Engineer: The target is an HPt domain-containing protein from Nonlabens: MKKMTYDLSQIKNISDNDPDFIKMMVDTFVKEMPVDLERLAAAVVEEDRVNVHRFAHKMKPSLELFGLKSHEHAHNLEIWGKEDIQKDINEDFMILHQELENTLIELKRDF

The starting nanobody, numbered sequentially along its chain, is: QVQLQESGGGLVQPGGSLRLSCAASGTDIEYSIMGWYRQAPGKERELVASILSDGSTYYAESVEGRFTISRDNVKNTLYLQMNSLKPEDTAMYYCRDILSQSWGQGTQVTVSS

This is the structural model for those sequences.
């Protein structure tokens, strides 16, 4: 594999590289993040600011902990949902969606 | 702002039990990843137990079968039940909200032989 979209260095530091802890963290991420992503996608389509804020806010710490650069796009979505900002958020969502889907594929392959 | 306050430490004889508590505010522990760490003198902090958002639990090999992590989501409080305590369990025990990277102040557990 050439390049990975995730970086587990923070998770490794949490458990002093315990492979069982790392596996458990990965399994939880792979289980929960697709559900959150689907809910966020529906909220973006509906332009539902409350739920865009809610789900982007919920996802952001996990994206950052797994080293995904798209945590910045989750932050932009969170702010758009929280504040009455008039802008097209589809680019932020599409970047987040693409990176997270790639990360899920990579994590399932690697763990 | 996340605040974590541990309690329940103390002095106990080998084979004894203690229950640690960690009261949390500024965070919702139900949706976070919570952990207990310990630090013995001259050693680095080590993860002892963790509970993930879905309720699954992790234990370090040295405490598995003797320690139980749990939480009360209504009281927003994390617990560590420590049974069959050994002198090597002597350490400062810290509560951590892993997602927010927040630490408590610690509570001392001393197991005298």
């Amino acid at each position: 594999m050439k390049k990975m979209t995730y970086d587990l260095s923070q998770i490794k530091n949490i458990s002093d590289n315990d492979p069982d802890f790392i596996k458990m963290m990965v399994d939880t991420f792979v289980k929960e993040m697709p559900v959150d992503l689907e809910r966020l996608a529906a909220a973006v389509v509906e332009e539902d600011r409350v739920n865009v804020h809610r789900f982007a806010h919920k996802m952001k710490p996990s994206l950052e902990l797994f080293g995904l650069k798209s945590h910045e796009h989750a932050h932009n979505l969170e702010i758009w949902g929280k504040e009455d900002i008039q802008k097209d958020i589809n680019e932020d969502f599409m970047i987040l969606h693409q990176e997270l889907e790639n990360t899920l594929i990579e994590l399932k392959r690697d763990f | 702002q996340v605040q974590l306050q541990e309690s329940g430490g103390g002095l106990v004889q080998p084979g004894g039990s203690l229950r640690l508590s960690c009261a949390a505010s500024g965070t919702d522990i139900e949706y976070s990843i919570m952990g207990w760490y310990r630090q013995a003198p001259g050693k680095e902090r080590e993860l002892v137990a963790s509970i993930l958002s879905d309720g699954s639990t992790y234990y370090a090999e040295s405490v598995e079968g003797r320690f139980t992590i749990s939480r009360d989501n209504v009281k927003n409080t994390l617990y560590l039940q420590m049974n069959s305590l050994k002198p090597e369990d002597t350490a400062m025990y810290y509560c951590r909200d892993i997602l927010s990277q927040s630490w408590g102040q610690g509570t001392q557990v001393t197991v005298s032989s």

Analyst: All the structures and changes in binding here come from computation, not measurement.

Engineer: What happens with S56D in the nanobody's CDR2?

Analyst: It ranks lower than the starting sequence. S56 only grazes the target's M24, and with aspartate there the binder has no reliable predicted placement. A charge may be unwelcome beside that hydrophobic methionine.

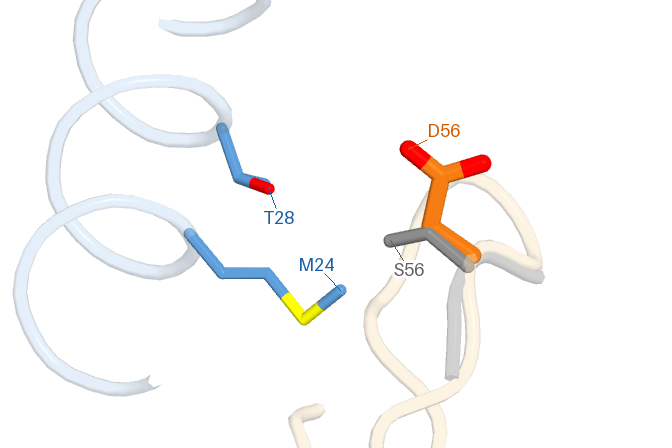
S56D is shown near M24 and T28, with the old side chain gray, the new one orange and target residues blue. Here and below, any dashes link polar atoms that lie close in one sampled model; only those that persist from model to model count as bonds in the text.

Engineer: And D54E, in the same loop?

Analyst: Predicted binding is sharply reduced. D54 forms a salt bridge with the target's K31 while lying close to its negatively charged E32. Glutamate keeps the charge, yet the complex becomes uncertain. Its extra length may fit poorly between an attractive neighbor and a repulsive one.

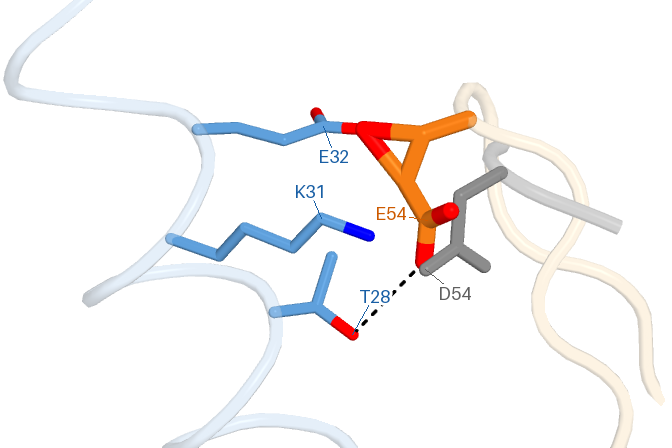
D54E is shown with target residues T28, K31 and E32.

Engineer: How does Y58Q do, also in CDR2?

Analyst: It underperforms badly in silico. Y58 hydrogen-bonds to the target's D18 and rests against D18, F21 and M24. Glutamine can hydrogen-bond too, but no dependable binding mode emerges, which suggests that the broad aromatic surface matters.

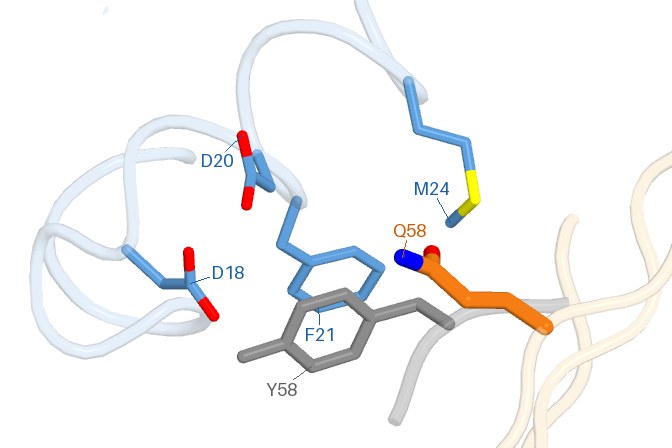
Y58Q is shown with target residues D18, D20, F21 and M24.

Engineer: What about Y58D?

Analyst: That ranks far lower too, and leaves the docking unresolved. Aspartate removes the ring that covers the target's F21 and M24, and would probably bring a negative charge near its D18 and D20.

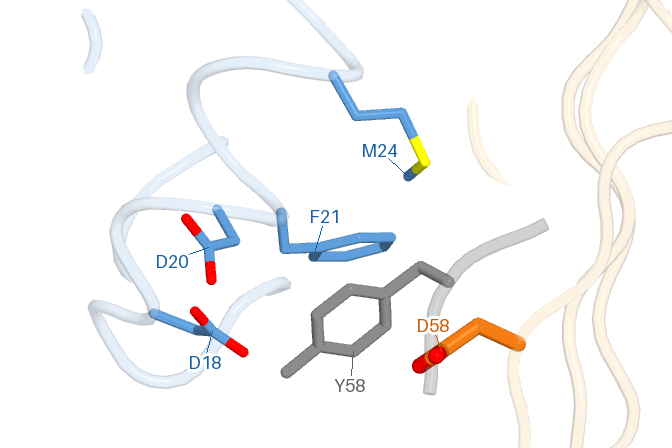
Y58D appears beside the target's D18, D20, F21 and M24.

Engineer: What does S53P do in CDR2?

Analyst: It reduces predicted binding. S53 hydrogen-bonds to the target's E32, whereas proline has no donor to offer and restricts the backbone. Either could contribute, but the modelled complex is too uncertain to say.

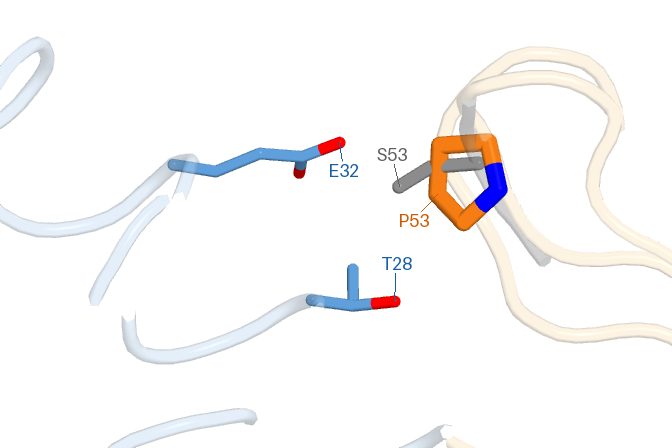
S53P is shown with target residues T28 and E32.

Engineer: Back at position 58, how does Y58R compare?

Analyst: It ranks well below the parent sequence, with no trustworthy placement. Arginine could in principle pair with the target's D18 or D20, but a complementary charge apparently cannot replace tyrosine's ring against F21 and M24.

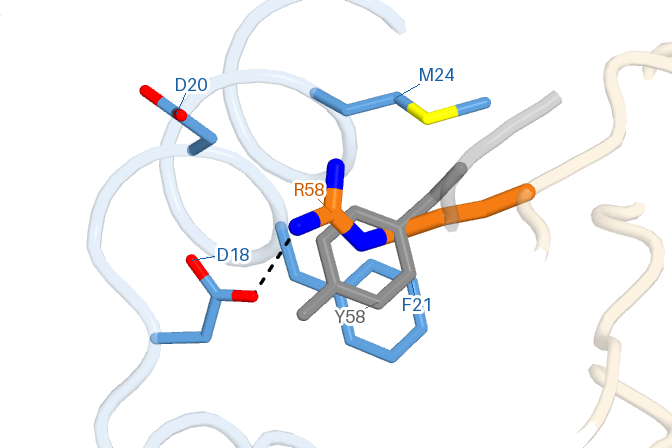
Y58R is drawn with the target's D18, D20, F21 and M24.

Engineer: And L52K in CDR2?

Analyst: Predicted binding is greatly reduced. L52 nestles against M24 and T28 on a target helix, and the lysine variant finds no convincing fit. Burying a charge on that largely nonpolar surface is probably costly. The parent sequence is still the starting one.

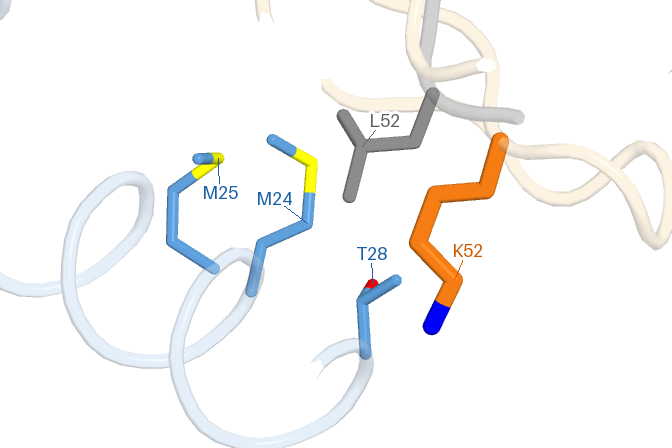
L52K is shown with target residues M24, M25 and T28.

Engineer: How does Y58W fare?

Analyst: It outperforms the parent sequence in silico and takes its place. Tryptophan keeps the hydrogen bond to the target's D18 and the contacts with D18, F21 and M24, and also reaches D20. A larger ring that still carries a donor seems to suit this patch. Elsewhere, the binder's Y31 now meets the target's K58, and the backbone of D54 hydrogen-bonds to the target's E32. Framework residue Y37 loses its hydrogen bond to the backbone of the target's I14.

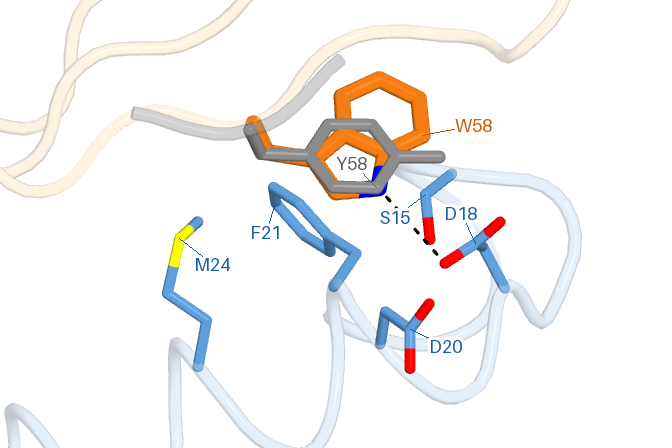
Y58W is shown with target residues S15, D18, D20, F21 and M24.

Engineer: With W58 in place, what does Y31S do in CDR1?

Analyst: Predicted binding is essentially unchanged, and Y31 stays. Serine gives up the contact with the target's K58 and makes no lasting one of its own. The backbone hydrogen bond from the binder's D54 to E32 also goes, so neither interaction looks essential.

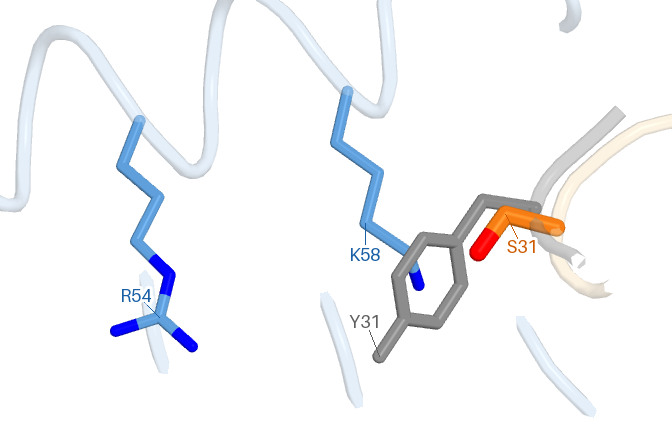
Y31S is shown with target residues R54 and K58.

Engineer: What about S53A?

Analyst: This swap ranks lower. Alanine lacks the hydroxyl that bonds to the target's E32 and makes no consistent contact. The binder also loses the Y31 contact and the D54 backbone bond, but both disappear in the previous round at little cost. That points to the serine hydroxyl, which proline also removes.

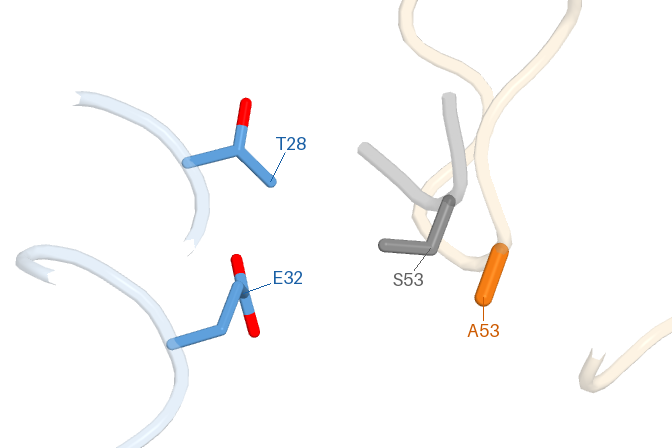
S53A appears beside the target's T28 and E32.

Engineer: And I33Y in CDR1?

Analyst: Predicted binding is greatly improved, and this becomes the parent sequence. Isoleucine touches only the target's M25, while tyrosine spans M25, T28 and L65. The binder's D54 also settles against T28. The larger ring probably fills space over a mostly hydrophobic surface that isoleucine leaves uncovered.

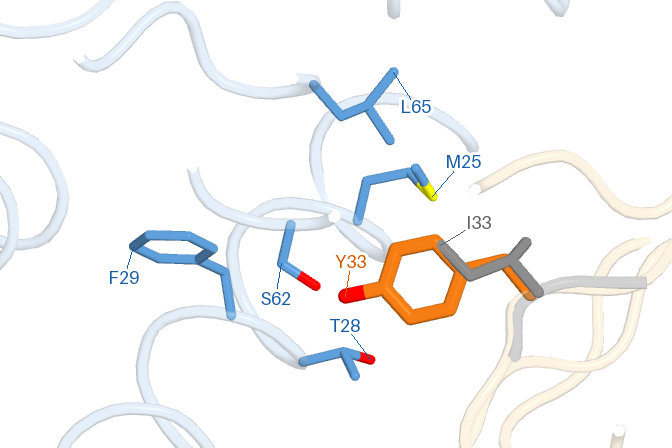
I33Y is shown with target residues M25, T28, F29, S62 and L65.

Engineer: Moving to CDR3, how does S100W do?

Analyst: It ranks higher and is carried forward with Y33 and W58. Serine has no persistent contact, but tryptophan lies against the target's H57 and P61. Histidine and proline rings both make good partners for an aromatic face, and the added contact seems to outweigh the loss of the backbone hydrogen bond from the binder's D54 to E32.

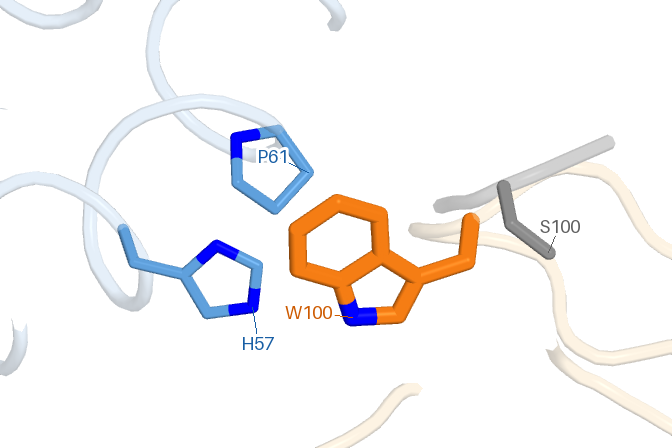
S100W is shown with target residues H57 and P61.

Engineer: What happens with Y33A?

Analyst: It underperforms the parent sequence by a wide margin in silico. The ring's contacts with the target's M25, T28 and L65 vanish, and the binder adopts a different orientation in which alanine touches E32. Y33 seems to help hold the whole binder in position.

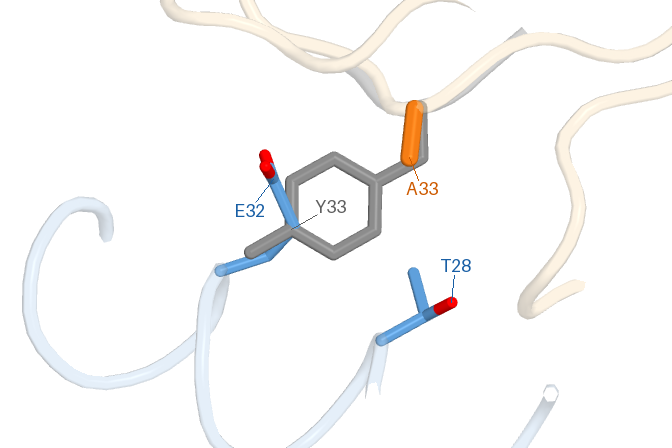
Y33A is shown with the target's T28 and E32, the old binder overlaid on the new pose.

Engineer: And L52D?

Analyst: It ranks far lower. In the parent sequence, L52 covers the target's M24, M25 and T28. With aspartate the binder shifts, and the new side chain forms a salt bridge with the target's K58 while sitting near the like-charged E32. The binder's L99 picks up the target's L65, but D54 loses a hydrogen bond to T28. With lysine also doing poorly, the likely lesson is that position 52 needs a hydrophobic side chain, even when a charge can find a partner.

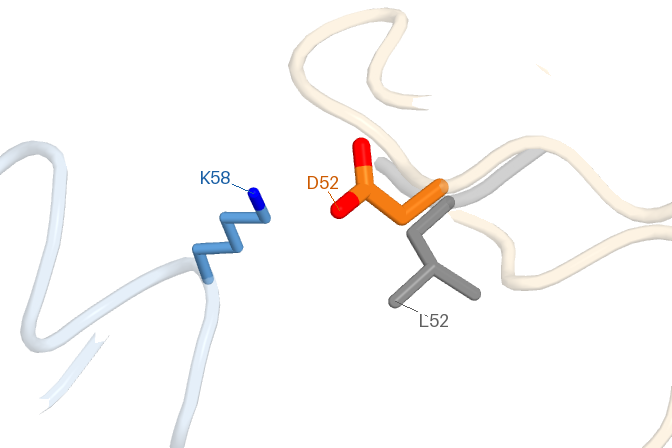
L52D is shown with the target's K58, the old binder overlaid on the new pose.

Engineer: How does Y31L compare?

Analyst: It ranks about level, so the parent sequence stays. Y31 by now only brushes the target's K58, and leucine makes fuller contact without a clear benefit. Serine is neutral here too, so this position appears to contribute little.

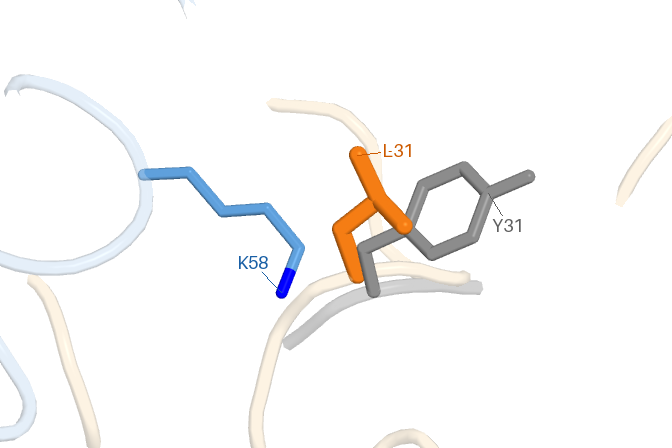
Y31L is drawn beside the target's K58.

Engineer: What about L99Y in CDR3?

Analyst: Predicted binding is strongly reduced. Leucine sits against the target's P61 and S62, and tyrosine keeps only P61. The binder's I98 gains a contact with the target's I14, but Y33 loses T28, W58 loses S15 and W100 loses H57. The ring may be too bulky here, nudging the other aromatic side chains out of place.

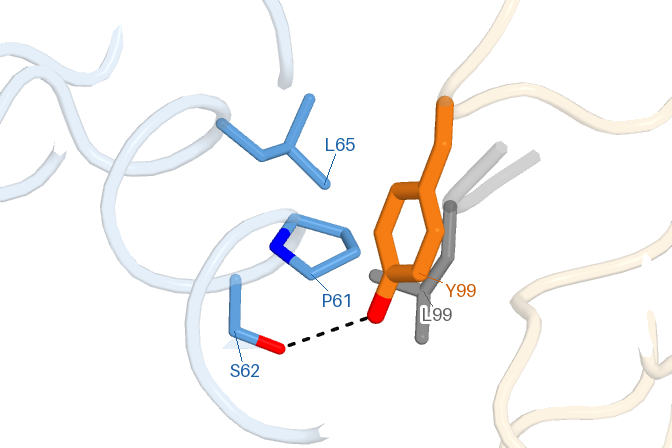
L99Y is shown with target residues P61, S62 and L65.

Engineer: And D54F?

Analyst: It underperforms severely in silico. In the current parent sequence, D54 rests against the target's T28 and hydrogen-bonds to it, still close to E32. Phenylalanine removes the potential repulsion, but cannot make that bond, and the complex is no longer predicted with confidence. Together with the glutamate result, this suggests a site suited to a short polar side chain.

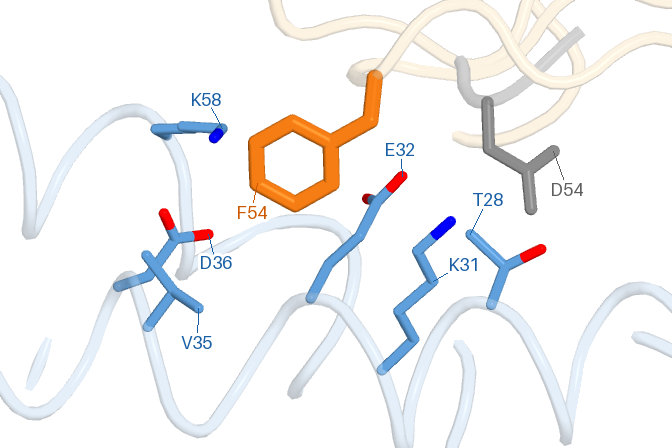
D54F is shown with target residues T28, K31, E32, V35, D36 and K58.

Engineer: What does Y33I do, now that W100 is present?

Analyst: It ranks lower, so tyrosine stays. Isoleucine retains the target's M25 but gives up T28 and L65. The binder's D54 also loses its hold on T28 and its proximity to E32. Tyrosine therefore seems both to cover more surface and to help seat CDR2, with or without W100.

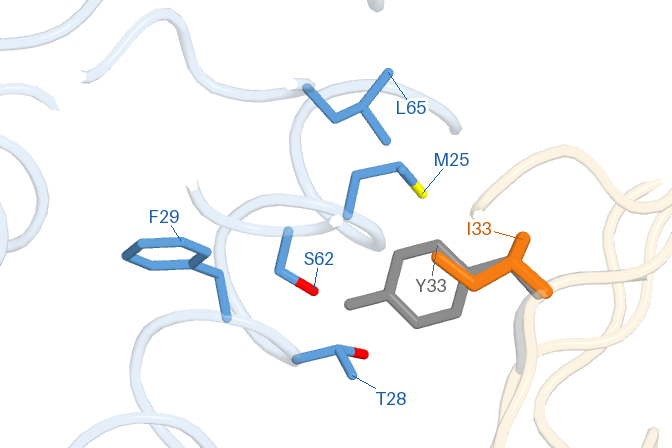
Y33I appears with the target's M25, T28, F29, S62 and L65.

Engineer: Which design comes out best overall?

Analyst: The one carrying I33Y/Y58W/S100W, which ranks far higher than the start and has a confidently predicted interface.

Its sequence is: QVQLQESGGGLVQPGGSLRLSCAASGTDIEYSYMGWYRQAPGKERELVASILSDGSTWYAESVEGRFTISRDNVKNTLYLQMNSLKPEDTAMYYCRDILWQSWGQGTQVTVSS

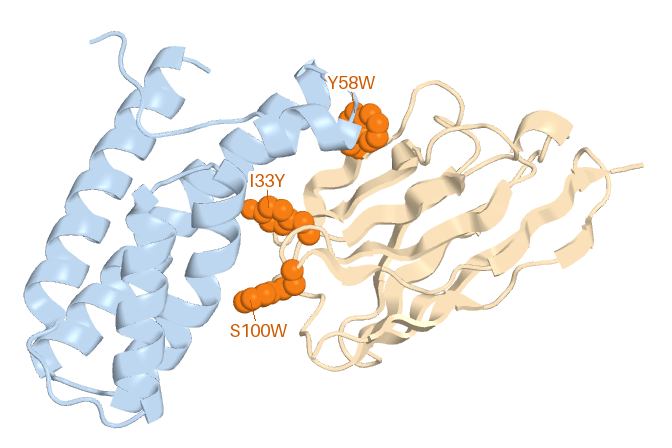
The whole final complex is shown with the target pale blue, the binder pale orange and the side chains that differ from the start as orange spheres.

Engineer: So what does this target want from a binder?

Analyst: The predictions favor broad coverage of its helical, largely hydrophobic face, with aromatic rings at particular positions. The binder's Y33 spans the target's M25, T28 and L65. W58 covers F21 and M24, reaches S15 and D20, and hydrogen-bonds to D18. W100 extends the interface to H57 and P61.

Between them, the predictions favor leucine at binder position 52, over the target's M24, M25 and T28, and at position 99, against P61 and S62. Framework residue L47 also touches F21, though no swap tests it. Short polar side chains suit the rest of CDR2, with S53 hydrogen-bonding to the target's E32, D54 hydrogen-bonding to T28, and S56 lying against M24. Position 31 tolerates tyrosine, serine or leucine.

They disfavor charges at binder positions 52 and 58, aspartate at 56, losing the ring at 33 or 58, and losing the hydroxyl at 53. Extra size pays only where the surface seems to have room for it, and glutamate or phenylalanine at 54 and tyrosine at 99 all sharply reduce predicted binding.